Designing a minibinder against the ester cyclase from Aureivirga

Target sequence: MLSKKNKKIVDDFIECIVDSEKHHKLTELLYPDCVSHGTCLGVDDVNTVIEMRSYIEKIHNAFSDFKIEIKDVFGDNDRVCLRFEGEGIHDGNPLFGVPAFNEKVIYDSFNIFKIEDGKIREHWGTSNLYQRMTS

Starting binder sequence: MLSKKLKELIEKMIEVRAEDPDKAPTREQFLEMVKDDMSEEDANIEFDAIKLRAKRLKEKREKEQ

Co-folded model of the target and the binder:
């Protein structure tokens, strides 16, 4: 069963990702050493909350009109599963070595969070963002 | 913003601390090393992460022995 507490943590995480004025609040939601596996198409893990905030800032520097629609949220015990659809216009900085091409990108993201003592302890993620940026 | 060079430095610090904490930079030394790269608040959070990561690395190595 997905607890109300764990759902709120994931909802707050999404808010911190989407709203560029709230990225700084990620340090309240994630352990300092929270590892995020697979966030970037087979590149190295994101190994700290500061690295995660930097990664998210890179996304916002690449896309305008960035938004997320939550598609699935469910969980059990200390785990939460999240599927979302992300979208934005790639009109800013290059991202993953792909220069801006000034078109809308729509992608899917699949995430598992391990939550411990009210914070995100560890994360596993994958998305087709790179494929959608290059197709 | 974490540059590739800074990330490599942090990885080296984690390795040194996992082997012998007395040989690794102190919090104060780390804050000075990164003063132009991140705020003091962020540097303290990152140092906390370095300590936790070093502890986990040491535990992993002991488990594999």
């Amino acid at each position: 069963m997905l607890s109300k507490k764990n759902k709120k943590i994931v909802d707050d995480f999404i808010e911190c990702i989407v709203d560029s004025e709230k990225h700084h609040k990620l340090t309240e939601l994630l352990y300092p050493d929270c590892v995020s596996h697979g966030t970037c198409l087979g590149v190295d893990d994101v190994n700290t909350v500061i690295e995660m905030r930097s990664y998210i800032e890179k996304i916002h520097n690449a896309f305008s009109d960035f938004k997320i629609e939550i598609k699935d949220v469910f969980g059990d015990n200390d785990r939460v599963c999240l599927r979302f659809e992300g979208e934005g216009i790639h009109d800013g900085n290059p991202l993953f070595g792909v220069p801006a091409f000034n078109e809308k990108v729509i992608y899917d993201s699949f995430n598992i969070f391990k939550i411990e003592d009210g914070k995100i302890r560890e994360h596993w993620g994958t998305s087709n963002l790179y494929q959608r940026m290059t197709s | 913003m974490l540059s590739k060079k800074l990330k490599e430095l942090i990885e080296k610090m984690i390795e040194v601390r996992a082997e012998d904490p007395d040989k690794a930079p102190t919090r104060e030394q780390f804050l000075e090393m990164v003063k132009d790269d991140m705020s003091e608040e962020d540097a303290n959070i990152e140092f906390d992460a370095i300590k936790l990561r070093a502890k986990r690395l040491k535990e992993k190595r002991e488990k594999e022995q």

All structures and changes in binding described here were predicted by computation, and none was measured.

1. The interaction made by the D42→Q/A49→Y candidate was predicted to lose much of its strength against the starting design, which remained the template, meaning the best design so far. In the binder's third helix, D42 had formed a salt bridge with target R53 and touched target I50, while A49 sat against target P32, D33 and T48. The candidate could not be placed reliably on the target. Crowding by the tyrosine or loss of the charge pair could have been responsible.

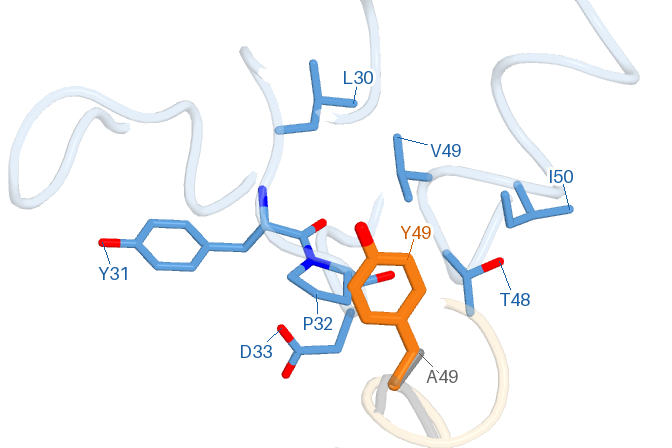
A49→Y laid onto the template's pose, with the old side chain in gray, the new one in orange, and target residues including P32, D33 and T48 in blue. In every panel, a dashed line is a polar contact in that particular model; the text goes by what most predictions agree on, which may be fewer bonds.

2. With R56→Y, the binder was expected to bind about as tightly as the template, which was retained. The arginine, in the third helix, had paired with target D33 but also lay near the positive target R121. Tyrosine made no lasting contact, so an attraction and a repulsion may have been given up together. Other contacts shifted too, with binder E11 gaining a hydrogen bond to target N47.

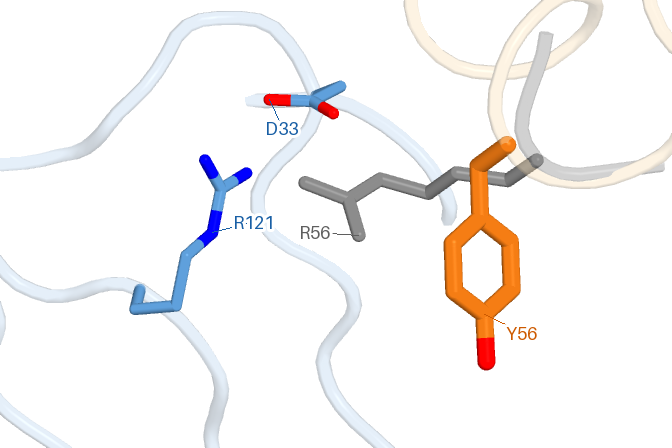
R56→Y beside target D33 and R121.

3. For the R53→L candidate, we expected binding to be far stronger than the template's, and it became the new template. The binder's arginine, in the third helix, had rested against target N47 without forming a salt bridge. Leucine kept that contact and added target D33, suggesting that a compact nonpolar side chain fitted here better than a long charged one. Elsewhere, binder L2 gained packing and a backbone hydrogen bond with target S54, and binder K7 gained a hydrogen bond to the backbone of target D45.

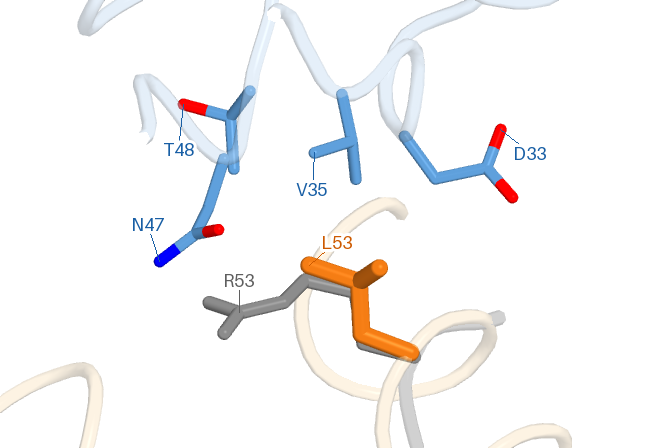
R53→L among target D33, V35, N47 and T48.

4. The modelled interaction of the L2→V/E11→K/R56→K candidate gained strength over the template, and all three replacements were carried forward. In the binder's N-terminal loop, valine kept leucine's contacts with target E51 and S54 and added a backbone hydrogen bond to target K58. Position 11, in the first helix, lost a marginal contact with target N47, while K56 preserved the salt bridge to target D33. Binder M1 also settled against target S54, and binder M38 against target I50. No single replacement could be credited.

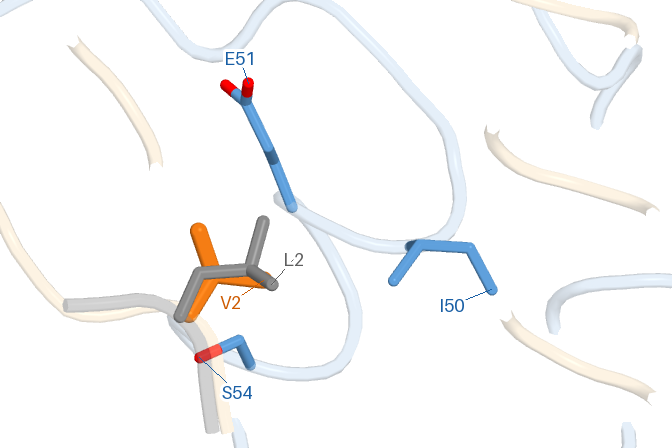
L2→V near target I50, E51 and S54.

5. With I10→Y/E46→F, the binder was expected to bind far less tightly. I10, in the first helix, had only grazed target E51, whereas E46, in the third, had hydrogen-bonded to target T48 and lain against target T48 and I50. No dependable binding arrangement emerged. Phenylalanine cannot make that hydrogen bond, which may have outweighed any relief from the like charge of target E51, although either new ring might also have been too bulky.

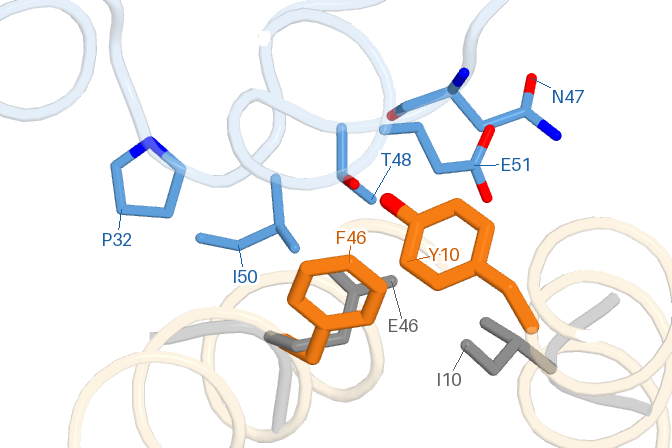
I10→Y/E46→F laid onto the template's pose, near target N47, T48, I50 and E51.

6. For the K7→V/A49→K candidate, we expected much weaker binding than the template's. From the first helix, K7 had reached the backbone of target D45 and leaned on target E51. Valine is short and offers no side-chain hydrogen bond, while lysine at position 49 would need room where alanine had met target P32, D33 and T48. Both explanations remained inferences, because the candidate's placement was uncertain.

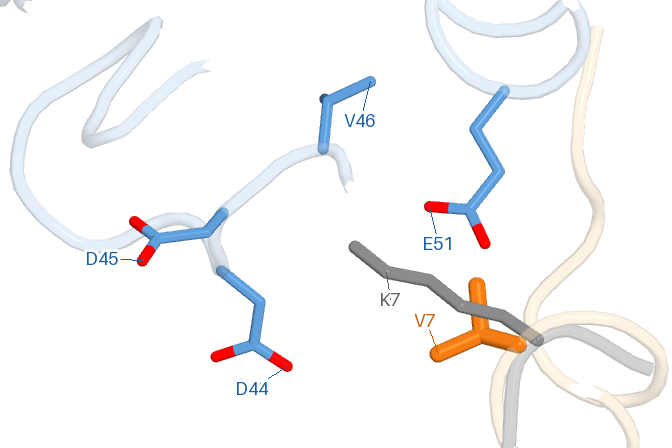
K7→V laid onto the template's pose, near target D44, D45, V46 and E51.

7. The interaction made by the K56→Y candidate was predicted to weaken sharply against the template. The replacement removed the charge that paired with target D33, and no trustworthy complex was obtained. Yet tyrosine had been tolerated at this position in candidate 2, so the salt bridge was not a universal requirement. The cost apparently depended on the rest of the binder, in a way the contacts did not explain.

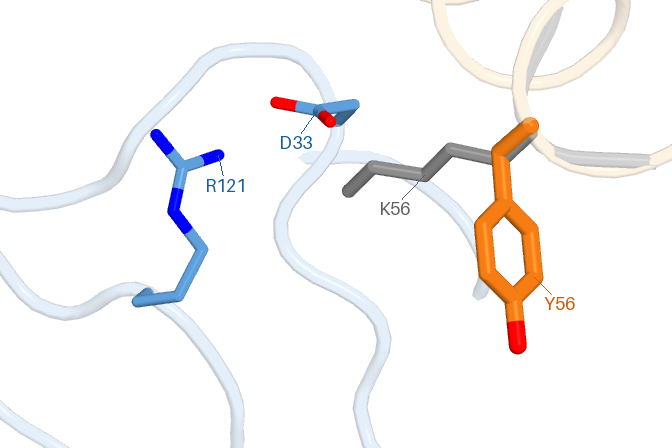
K56→Y laid onto the template's pose, beside target D33 and R121.

8. With V2→F/I14→V, the binder was expected to bind about as tightly, and the template stood. Phenylalanine added packing against target I50 but gave up valine's backbone hydrogen bonds to target S54 and K58. Binder M1 gained backbone hydrogen bonding with target S54 and contact with target Y55, while binder M38 left target I50. Position 14, in the first helix, had no stable target contact before or after. The gains and losses plausibly cancelled.

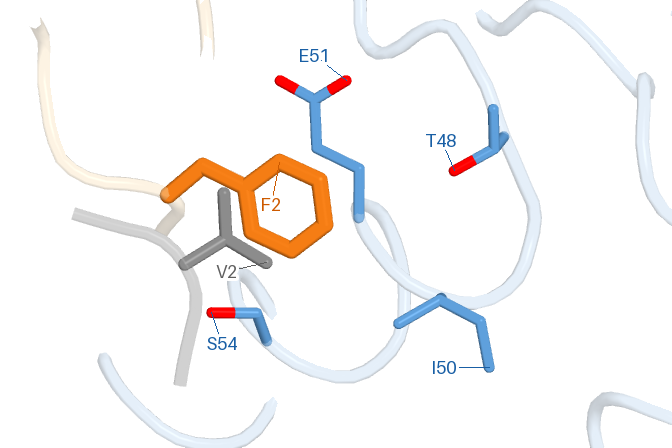
V2→F near target T48, I50, E51 and S54.

9. For the M1→S candidate, we expected binding to be weaker than the template's. Methionine had stretched across target S54, E57 and K58, whereas serine merely brushed S54. A long, flexible side chain can pack against the carbon portions of polar residues, and serine was probably too short to do so. A new salt bridge between binder K7 and target E51 did not compensate.

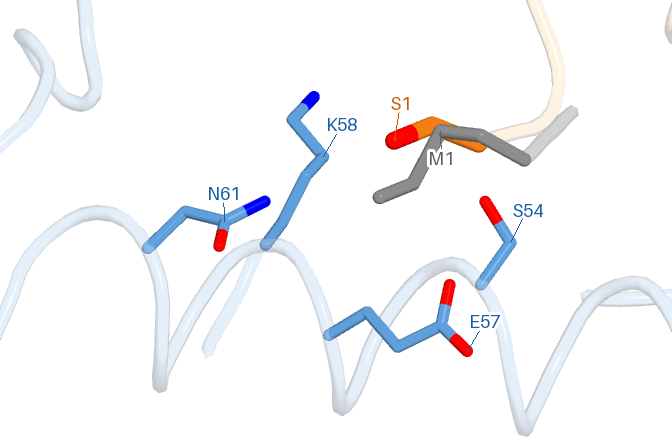
M1→S near target S54, E57, K58 and N61.

10. The computed interaction of the M1→I/V2→N/I45→D candidate lost a great deal of strength against the template. I45, in the third helix, had covered target T27, P32 and I50, a largely nonpolar patch where burying a carboxylate should be costly. However, the other replacements altered the loop that held target S54 and K58, and without a credible bound structure their effects could not be separated.

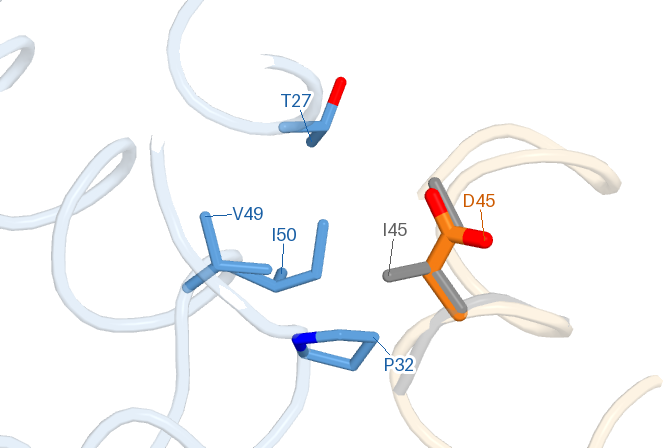
I45→D laid onto the template's pose, near target T27, P32, V49 and I50.

11. With M38→G, the binder was expected to bind less tightly. M38, in a binder loop, had lain against target I50, and glycine kept no steady hold on the target. Binder M1 also lost its packing against target S54, although binder V2 picked up target I50. The missing side chain, or the extra backbone freedom of glycine, may have accounted for the decline.

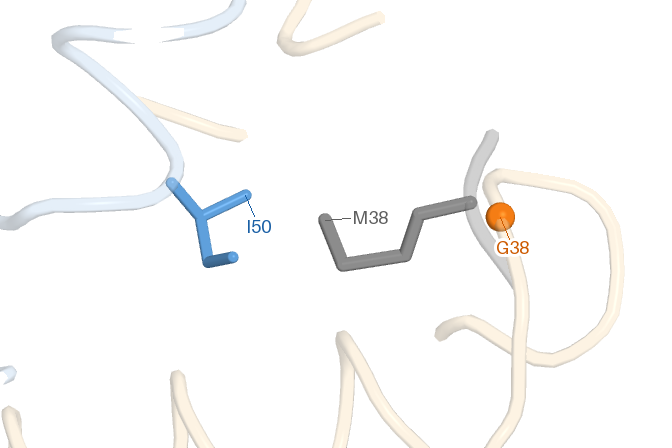
M38→G beside target I50.

12. For the K7→R/M38→L candidate, we expected weaker binding than the template's. Arginine retained lysine's contacts with target D45 and E51 and added a salt bridge to E51, but leucine scarcely reached target I50. Poorer packing at position 38 would agree with candidate 11, though arginine could not be ruled out as a cause. An added salt bridge did not guarantee a better prediction.

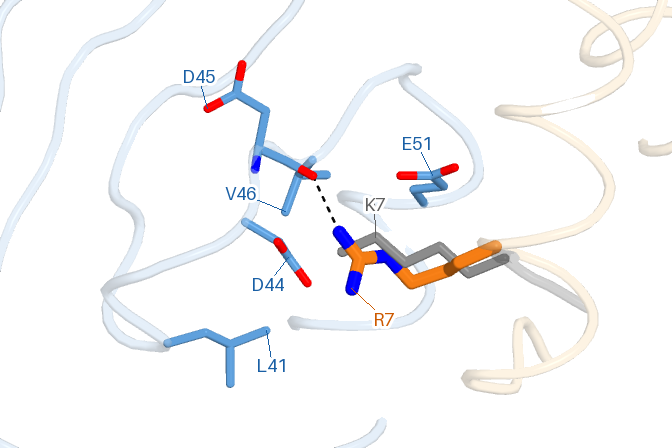
K7→R near target D44, D45, V46 and E51.

13. The interaction made by the E46→D/K56→Q candidate was predicted to fall far below the template's in strength. Aspartate kept the charge of binder E46 but shortened its reach toward target T48, and neutral glutamine could not replace the salt bridge from binder K56 to target D33. Either loss might have mattered, and no well-defined complex was available to distinguish them.

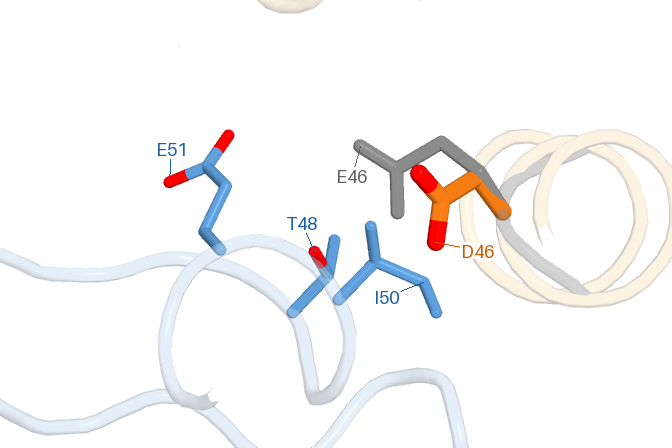
E46→D laid onto the template's pose, near target T48, I50 and E51.

14. With A49→S, the binder was expected to bind much less tightly. Serine made a new hydrogen bond to the backbone of target P32 but lost alanine's packing against target D33. Binder I45 also came away from target P32, and binder M38 from target I50. This replacement isolated position 49 and suggested that even an added hydroxyl could disturb the close seating of the helix.

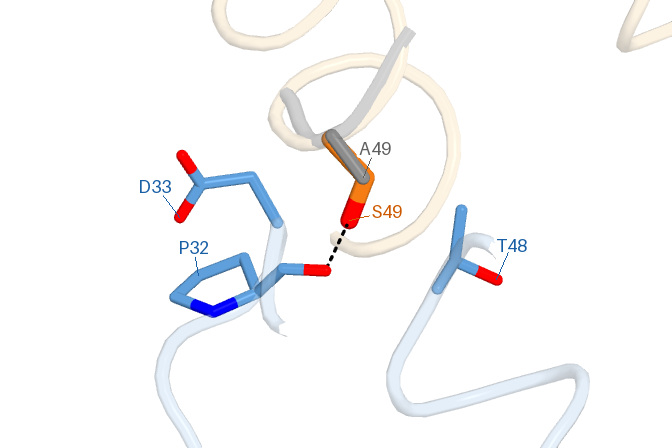
A49→S against target P32, D33 and T48.

15. For the L53→V candidate, we expected binding to be far weaker than the template's. Valine still touched target D33 but no longer reached target N47. Nearby, binder A49 lost target D33 and binder I45 lost target P32. Nonpolar character alone seemed insufficient: leucine's extra length, and perhaps its greater preference for helices, suited this position better.

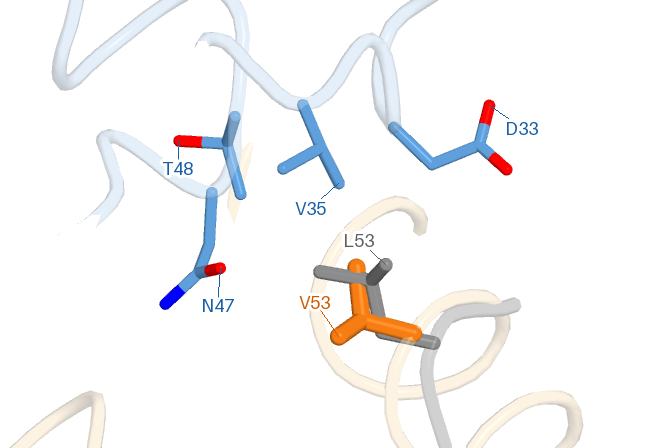
L53→V among target D33, V35, N47 and T48.

16. The modelled interaction of the D42→A/A49→G/L52→F candidate lost much of the template's strength. Alanine removed the charge that paired with target R53, glycine removed the methyl group facing target P32, D33 and T48, and phenylalanine put a ring where L52, also in the third helix, had met target D33. The binding geometry was unresolved. Any of these changes could have contributed, as could glycine's tendency to loosen a helix.

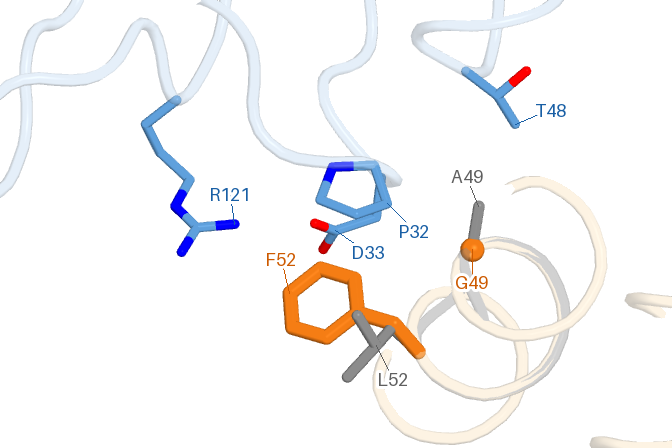
A49→G/L52→F laid onto the template's pose, near target P32, D33, T48 and R121.

17. With V2→Y/K11→E, the binder was expected to bind more tightly, and this candidate became the template. Tyrosine lay against target I50, E51 and S54 and traded valine's backbone hydrogen bonds for a hydrogen bond to the backbone of target E51. Phenylalanine in candidate 8 had lacked that bond, hinting at a role for the hydroxyl, although the accompanying replacements differed. The restored E11 only grazed target N47, and binder K7 gained a salt bridge to target E51. Binder M38 left target I50, so that contact appeared dispensable here.

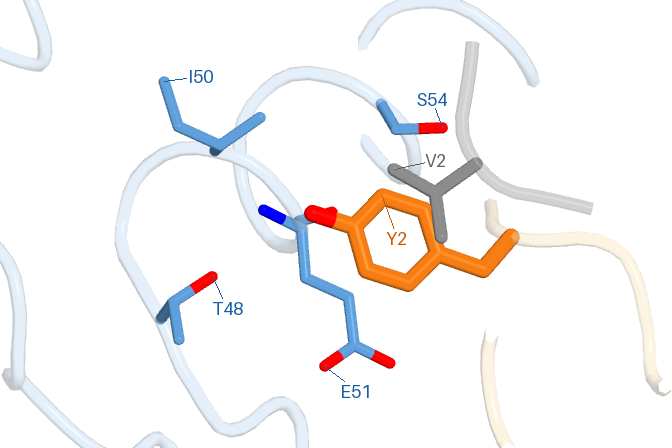
V2→Y near target T48, I50, E51 and S54.

18. For the M1→K candidate, we expected far weaker binding than the template's. M1 had hydrogen-bonded through its backbone to target S54 and nestled among target Y55, K58 and F96. The lysine variant found no convincing placement. Its length was similar, but a positive charge was probably unwelcome on this partly nonpolar surface beside target K58.

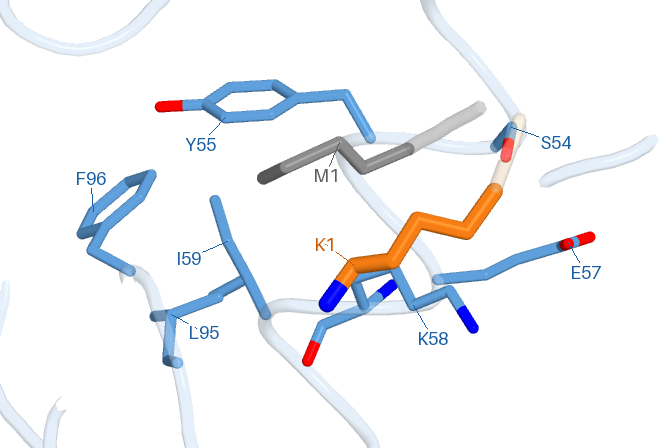
M1→K laid onto the template's pose, near target S54, Y55, K58 and F96.

The best design overall was candidate 17, with a confidently modelled interface and predicted binding far stronger than that of the start. Its net replacements were L2→Y/R53→L/R56→K.

Final binder sequence: MYSKKLKELIEKMIEVRAEDPDKAPTREQFLEMVKDDMSEEDANIEFDAIKLLAKKLKEKREKEQ

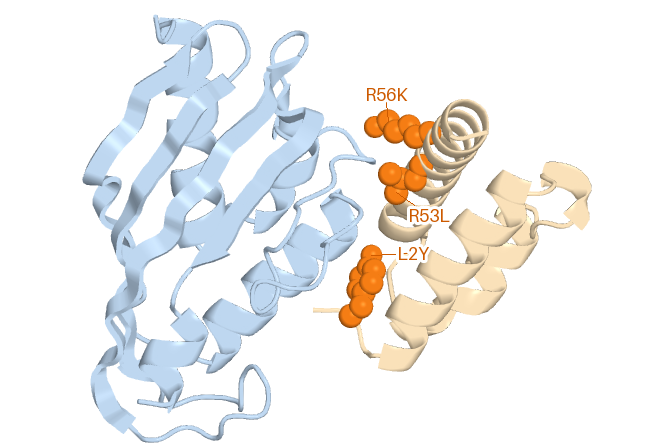
The final complex, with the target in pale blue, the binder in pale orange, and the side chains that differ from the start as orange spheres.

Against this target, the predictions favored a closely seated third helix. Binder position 49 did best as alanine against target P32, D33 and T48, and position 53 as leucine, long enough to span target D33 and N47. Nonpolar I45 and L52 completed the binder's packing, while its D42, E46 and K56 supplied polar partners for target R53, T48 and D33, respectively. Support for positions 42, 45, 46 and 52 was less direct, since they were only replaced in combinations.

Near the binder's N-terminus, the predictions favored an uncharged methionine at position 1 against target Y55, K58 and F96, a tyrosine at position 2 able both to pack and to hydrogen-bond, and a lysine at position 7 reaching target D45 and E51. They disfavored serine or lysine at position 1, glycine at 38, even a small polar side chain at 49, a shorter side chain at 53 and, in the later background, tyrosine at 56.